Side-chain swaps in a minibinder against an activator of HSP90 ATPase

The target is the activator of HSP90 ATPase from Zoogloea.

Target sequence: MMPPSPDGETAAGLQFTLVRYLDAPREKVFRMWSEPQLFRAWSAPTGFRVSVGTSDFRPGGAWHCHMVAPDGTAHRAGGLYLDILAPESIVMSHSWEDANGQRSPETCLSVSLDALGERTRLSLHQGLFADEAERDGHQAGWSECLDALADQLHALAAQERSG

Starting binder: MSYEEFLERFEEFRELFERYSPPLGRFFRRKEERFLEVEESGEELSEEILEYYERLFELIRRIFRRRLE

All structures and outcomes here are computed predictions, and none has been tested experimentally.

1. The first mutant combines L24I in binder helix 2 with I63R in helix 3. L24 rests on target C108, and I63 on target L80, S93 and E106. The mutant scores about level with the starting design, which remains the best design so far. Its placement on the target is uncertain, so the tie is weak evidence that either site tolerates the change.

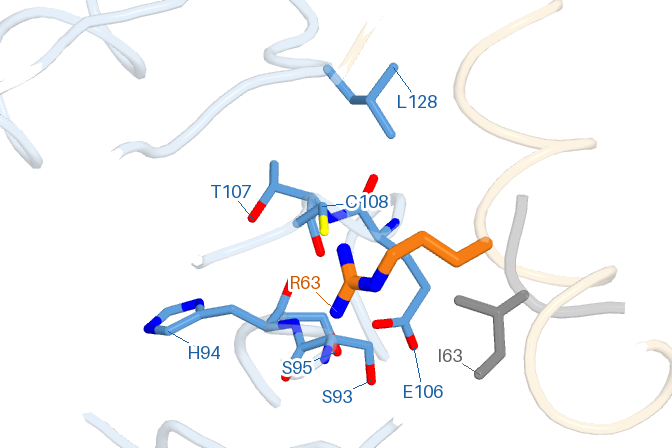
I63R is laid onto the earlier pose near target S93, E106, C108 and L128, with the old side chain gray, the new one orange and target residues blue. Here and below, any dashes link polar atoms that lie close in one sampled model; the discussion ignores those that don't recur across predictions.

2. L45F alters a binder loop and R62E reverses a charge in helix 3. Neither original residue keeps a regular contact with the target. Predicted affinity is essentially unchanged, and the swaps are not kept. The new side chains also stay clear of the target, which probably explains the lack of effect.

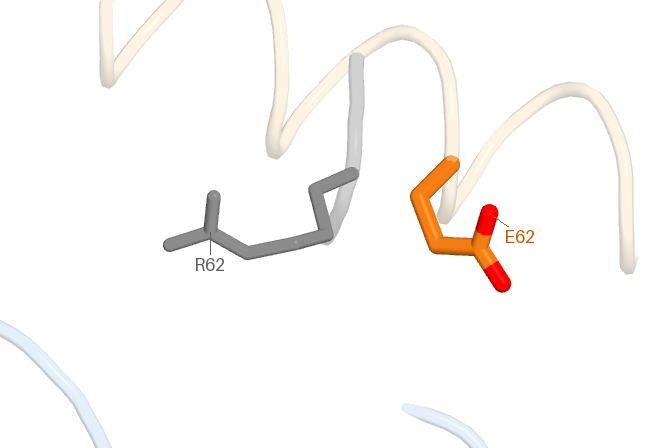
R62E is shown with no target residue close enough to draw.

3. P23M and L56M introduce methionine into helices 2 and 3. P23 sits against target S110, while L56 only grazes target L82. This mutant scores below the starting design. It cannot be placed reliably on the target. Losing the rigid proline may loosen the start of helix 2, although L56M could also contribute.

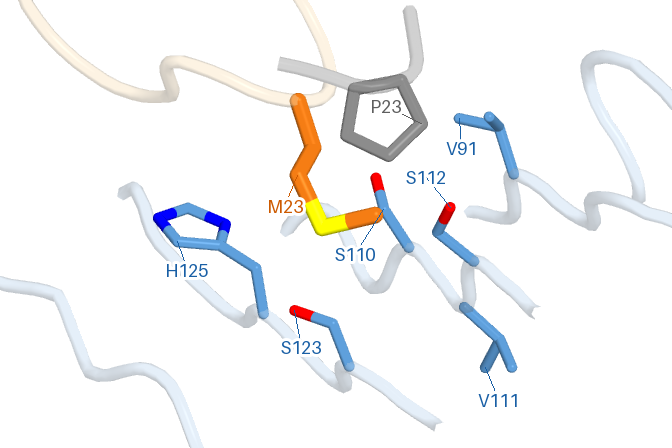
P23M is shown near target V91, S110 and H125.

4. R19E in helix 1 is paired with I63K. R19 has a backbone hydrogen bond with target Q15, and I63 lies across target L80, S93 and E106. The pair is expected to reduce affinity and is dropped. No dependable binding geometry emerges, so there is no sign that the lysine profits from the acidic target E106.

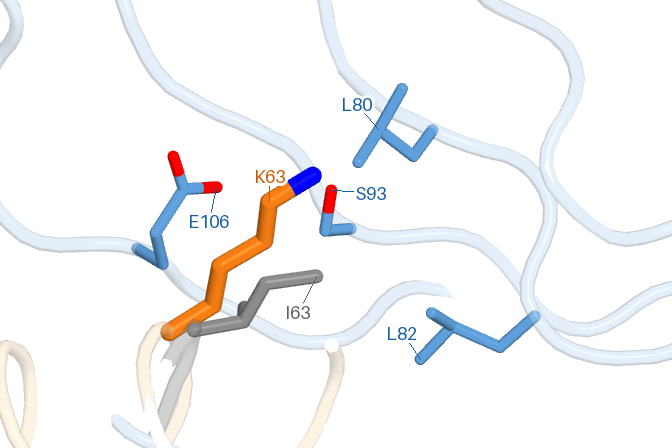
I63K is laid onto the earlier pose beside target L80, L82, S93 and E106.

5. S21W enlarges a residue in the loop between helices 1 and 2, and I63R again replaces the isoleucine next to target L80, S93 and E106. S21 lightly brushes target C108 and H125. Predicted affinity is lower than for the starting design, and the pose is uncertain. Since I63R also appears in the neutral mutant 1, the bulky tryptophan is a plausible cause, but neither swap is tested alone.

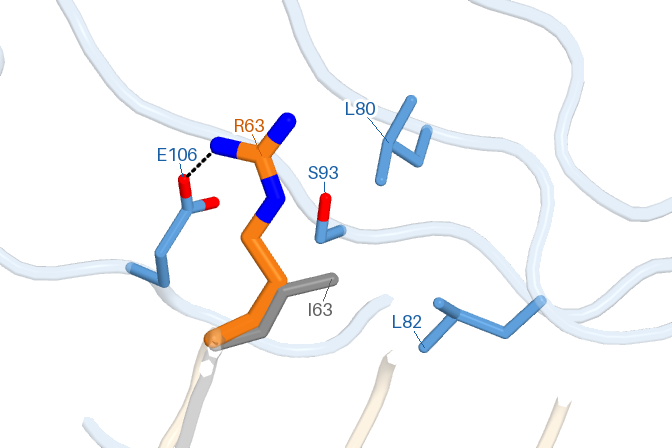
I63R is shown with target L80, L82, S93 and E106.

6. F17Q removes a helix 1 ring that just reaches target L128, while I63F puts a ring at the site facing target L80, S93 and E106. The mutant scores below the starting design and is set aside. With no reliable pose, the cause is unclear. A polar glutamine might weaken the binder's own hydrophobic packing, or the new ring might fit poorly.

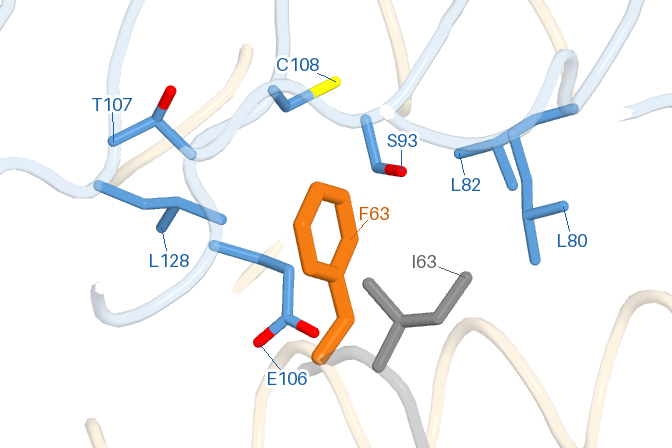
I63F is shown among target L80, L82, E106, C108 and L128.

7. R26F replaces a helix 2 arginine that has no lasting target contact, and R67K shortens the helix 3 side chain lying against target L128. Predicted affinity is lower, so the starting design stays. The position of the binder is again unresolved. Lysine keeps the charge but lacks arginine's flat end, which may cover the target leucine better; R26F may equally be responsible.

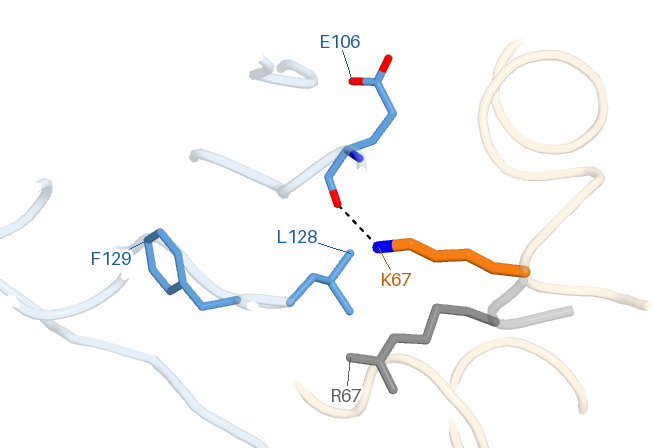
R67K is shown near target E106, L128 and F129.

8. F27M is a single swap in helix 2, where the phenylalanine leans on target D83. It scores above the starting design and becomes the best design so far. M27 keeps the D83 contact and also reaches target L82 and V91. Elsewhere, binder K31 meets target D83, binder Y52 meets target G60, and binder I63 meets target L128. A flexible methionine probably follows this hydrophobic strand surface more closely than a rigid ring, letting its neighbors settle too.

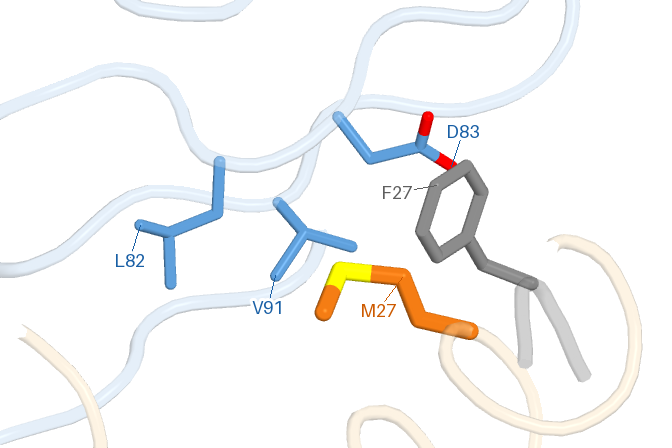
F27M is shown with target L82, D83 and V91.

9. L68R, made on the F27M design, puts a charge near the end of helix 3, where the leucine has no persistent target contact. The swap is expected to reduce affinity and is not retained. The arginine does not engage the target either, so the contacts do not explain the loss.

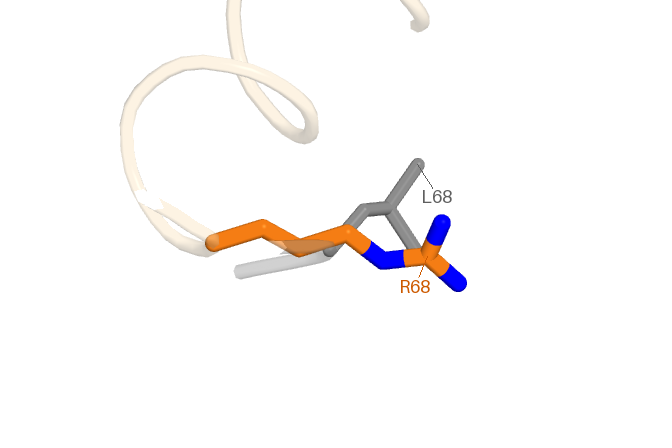
L68R is shown with no target residue near enough to draw.

10. S21D adds an acid to the loop that skims target C108 and H125. F64W enlarges a helix 3 ring that, in the F27M design, rests on target L128. Predicted affinity is higher, and both swaps join the best design so far. D21 touches target L128. W64 spreads over target L82, E106, T107, C108 and L128 and hydrogen-bonds to the E106 backbone. Binder R67 also bonds to that backbone, while binder L59 leaves target L82. Tryptophan's broad ring and NH donor seem suited to this mix of hydrophobic side chains and exposed backbone, though its share cannot be separated from that of D21.

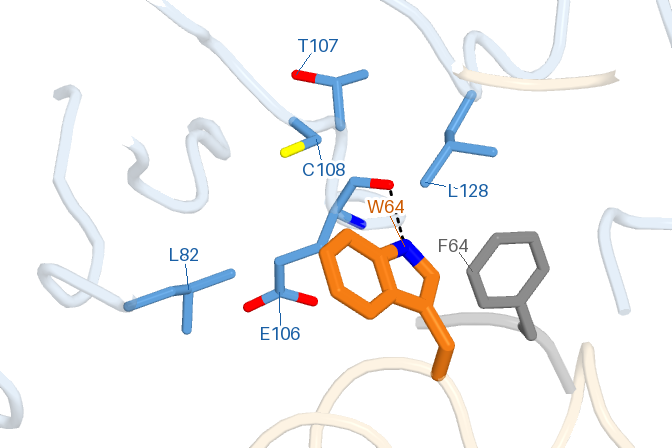
F64W is shown against target L82, E106, T107, C108 and L128.

11. K31E reverses the charge of a helix 2 lysine that now forms a salt bridge with target D83. R67Q replaces an arginine that contacts target L128 and hydrogen-bonds to the E106 and L128 backbones. The mutant scores below the best design so far, mutant 10. E31 puts a negative charge close to D83, and Q67 keeps the L128 contact without the hydrogen bonds. Repulsion is a likely contributor, but either swap could carry part of the loss.

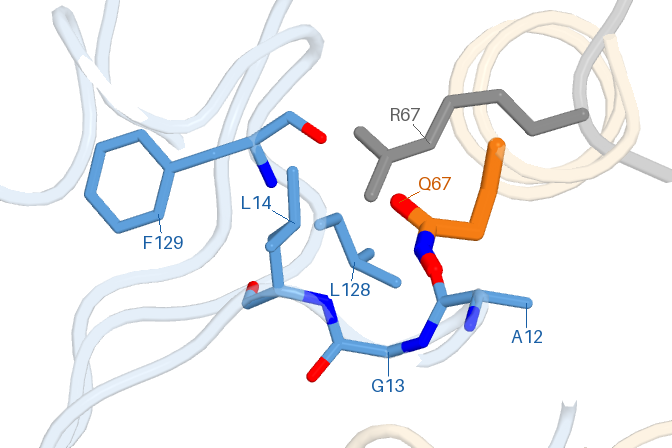
R67Q is shown near target A12, L128 and F129, with the old binder laid onto the new pose.

12. P23V alone replaces the proline lying against target S110 and H125. Predicted affinity is much lower, and the proline stays. The mutant has no trustworthy pose. Valine is similar in size but does not constrain the backbone as proline does, and it favors helices poorly. Together with mutant 3, this suggests that the site depends on proline's shape and rigidity more than on hydrophobicity.

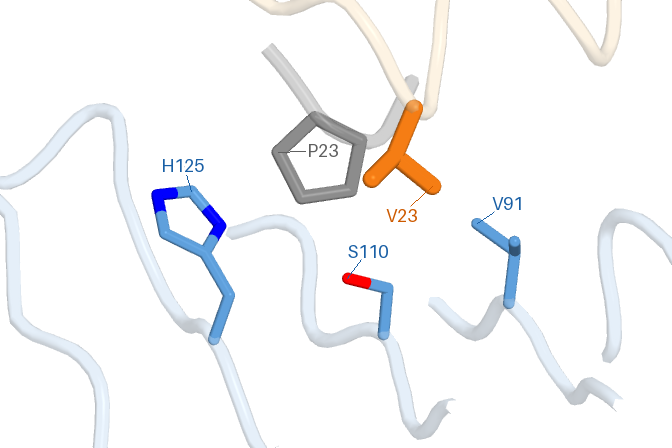
P23V is shown beside target V91, S110 and H125.

13. D21K exchanges the short loop acid touching target L128 for a long, basic side chain. It scores far below mutant 10, and its binding geometry cannot be established. As with the tryptophan in mutant 5, a larger residue may not fit here. Aspartate can also stabilize the start of a helix, a role lysine fills poorly.

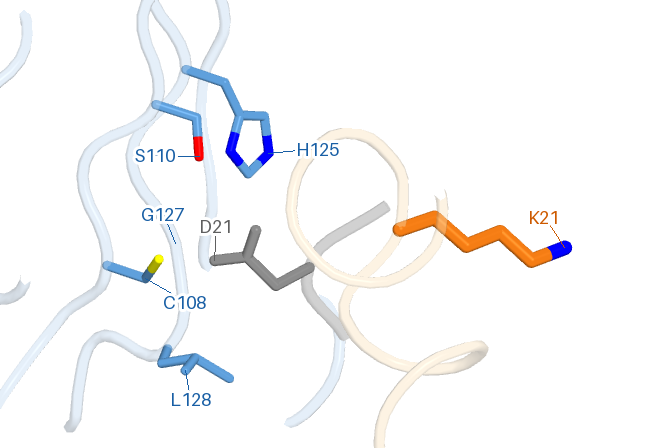
D21K is laid onto the earlier pose near target C108, H125, G127 and L128.

14. K31R keeps the positive charge paired with target D83, and I63F enlarges a residue that now touches target E106. Together they are expected to reduce affinity sharply and are discarded. R31 retains the salt bridge and reaches target L85, while F63 covers target E106, T107, C108 and L128. The binder shifts: its D21 bonds to target H125 and its L24 meets target V91, but its Y20, D21 and P23 leave target A12, L128 and S110, respectively. F63 may compete for the surface that binder W64 uses, although K31R is not ruled out.

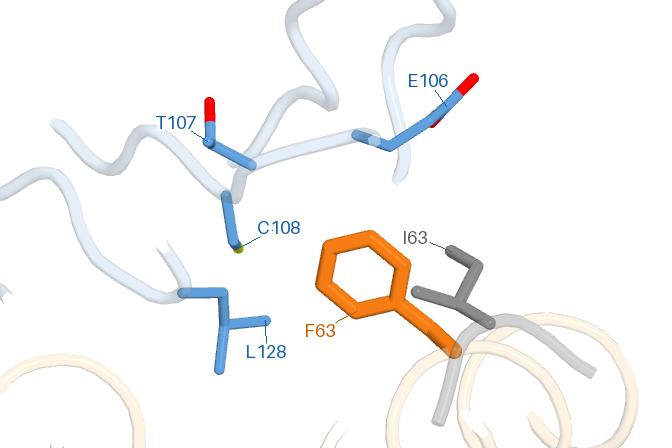
I63F is shown with target E106, T107, C108 and L128, with the old binder laid onto the new pose.

15. K31V alone replaces the lysine paired with target D83 by a short hydrophobic residue. The mutant scores far below the best design so far. V31 still touches D83 but cannot form a salt bridge. The pose moves, binder Y20 leaves target A12, and binder R67 loses its bonds to the target E106 and L128 backbones. The lysine appears to help position the whole binder. Charge alone does not explain the series, since mutant 14 keeps it and loses more than mutant 11, which reverses it.

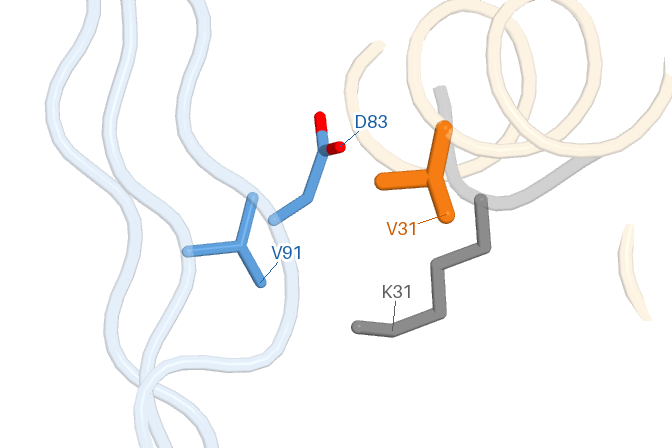
K31V is shown near target D83 and V91, with the old binder laid onto the new pose.

16. R19I replaces the helix 1 residue that has a backbone hydrogen bond with target Q15, and L68Y changes a leucine with no regular target contact. Predicted affinity is about the same, so mutant 10 remains in place. I19 only grazes Q15, and Y68 stays off the target. The binder shifts, and its R67 loses the bond to the target E106 backbone. Neither lost bond seems essential, unless other changes compensate.

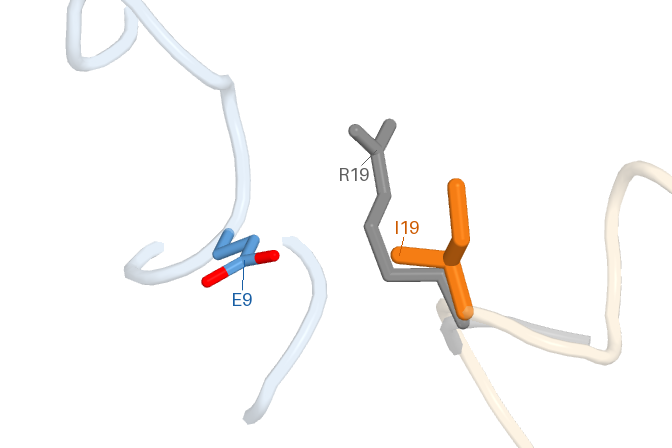
R19I is shown with target E9.

17. S41R changes a helix 2 serine with no lasting target contact. R67F replaces the arginine that lies on target L128 and bonds to the E106 and L128 backbones. The pair is expected to enhance affinity and is carried forward as the best design so far. R41 stays off the target, and F67 keeps the L128 contact without hydrogen bonds. Binder R66 now bonds to the target L128 backbone, while binder D21 touches target C108 and bonds to the G127 backbone. A flat hydrophobic ring may cover L128 better than the arginine, lysine or glutamine seen here, but an indirect effect of S41R remains possible.

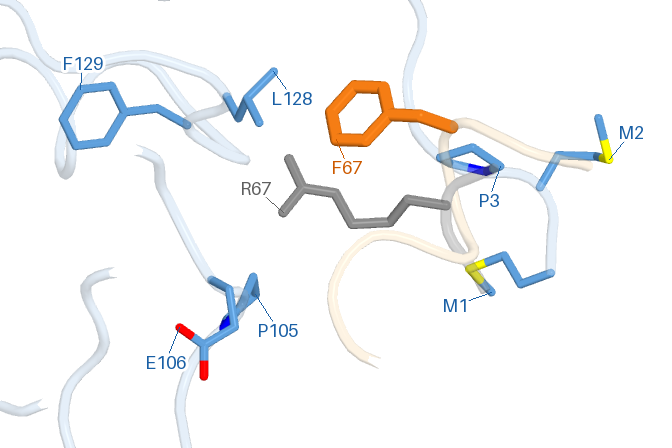
R67F is shown near target P105, E106, L128 and F129.

18. R19K shortens a basic residue that, in mutant 17, only skims the target loop at A11, A12 and G13. It scores about level with that design and is not adopted. K19 brushes target A12. As in mutant 16, this peripheral side chain seems to contribute little.

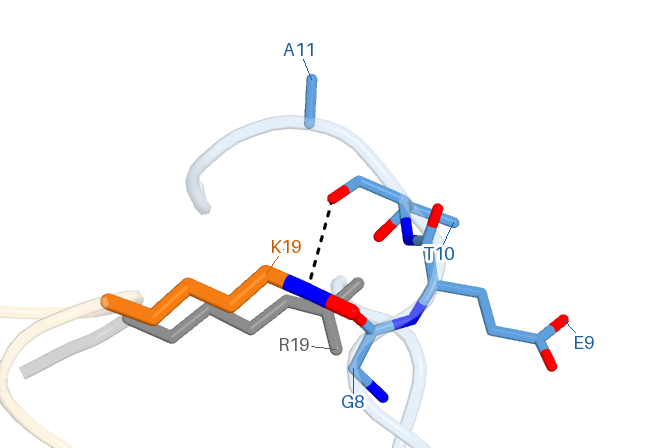
R19K is shown near target G8, E9, T10 and A11.

19. D21Q lengthens and neutralizes the loop residue that touches target C108 and L128 and bonds to the G127 backbone. M27R puts a charge where methionine contacts target L82, D83 and V91. The mutant scores far below mutant 17. Q21 hydrogen-bonds to target S110, H125 and the C108 and G127 backbones. R27 forms a salt bridge with target D83, bonds to S89 and touches L85, but leaves L82 and V91. Binder L24 moves from target C108 to V91, and binder F17 and P23 lose target L128 and S110, respectively. The added polar bonds probably fail to repay the lost hydrophobic packing, though the two swaps cannot be separated.

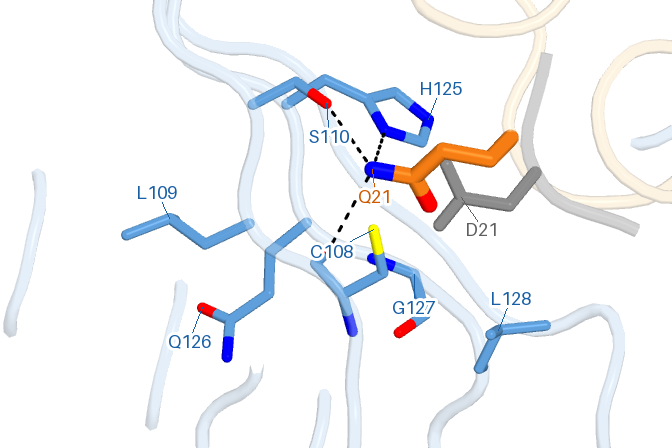
D21Q is shown with target C108, S110, H125, G127 and L128.

The best design overall is mutant 17, which carries S21D, F27M, S41R, F64W and R67F. It scores far above the starting design, and its interface is predicted with confidence.

Final binder: MSYEEFLERFEEFRELFERYDPPLGRMFRRKEERFLEVEERGEELSEEILEYYERLFELIRRIWRRFLE

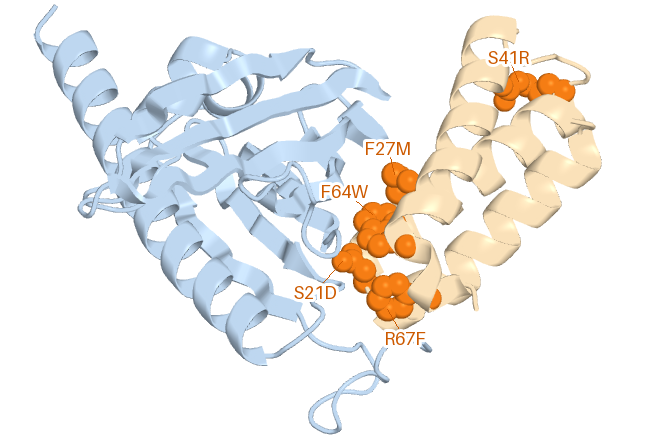
The final complex is shown with the target pale blue, the binder pale orange and the side chains that differ from the start as orange spheres.

The predictions favor a binder that covers the target's hydrophobic strand surface and the neighboring L128. A flexible hydrophobic residue at binder position 27 suits target L82 and V91, and methionine there is the only gain shown by a single swap. Tryptophan at binder position 64 spans target L82 to L128 and bonds to the E106 backbone, while binder F17 and F67 also contact L128. Binder L24 rests on target C108, and binder Y52, L56 and L59 line target P59, L82 and L80.

Around this patch, the predictions favor a short aspartate at binder position 21, by the target G127 backbone, and proline at 23, against target S110 and H125. Lysine at 31 pairs with target D83, joined by binder R30, and binder R66 bonds to the target L128 backbone. Isoleucine remains the preferred residue at 63, although its replacements all come with a second swap.

The predictions argue against enlarging binder residue 21, replacing P23, putting valine or an acid at 31, or adding a ring at 63. They also disfavor trading hydrophobic packing for polar bonds, since a mutant can gain contacts locally and still score far lower.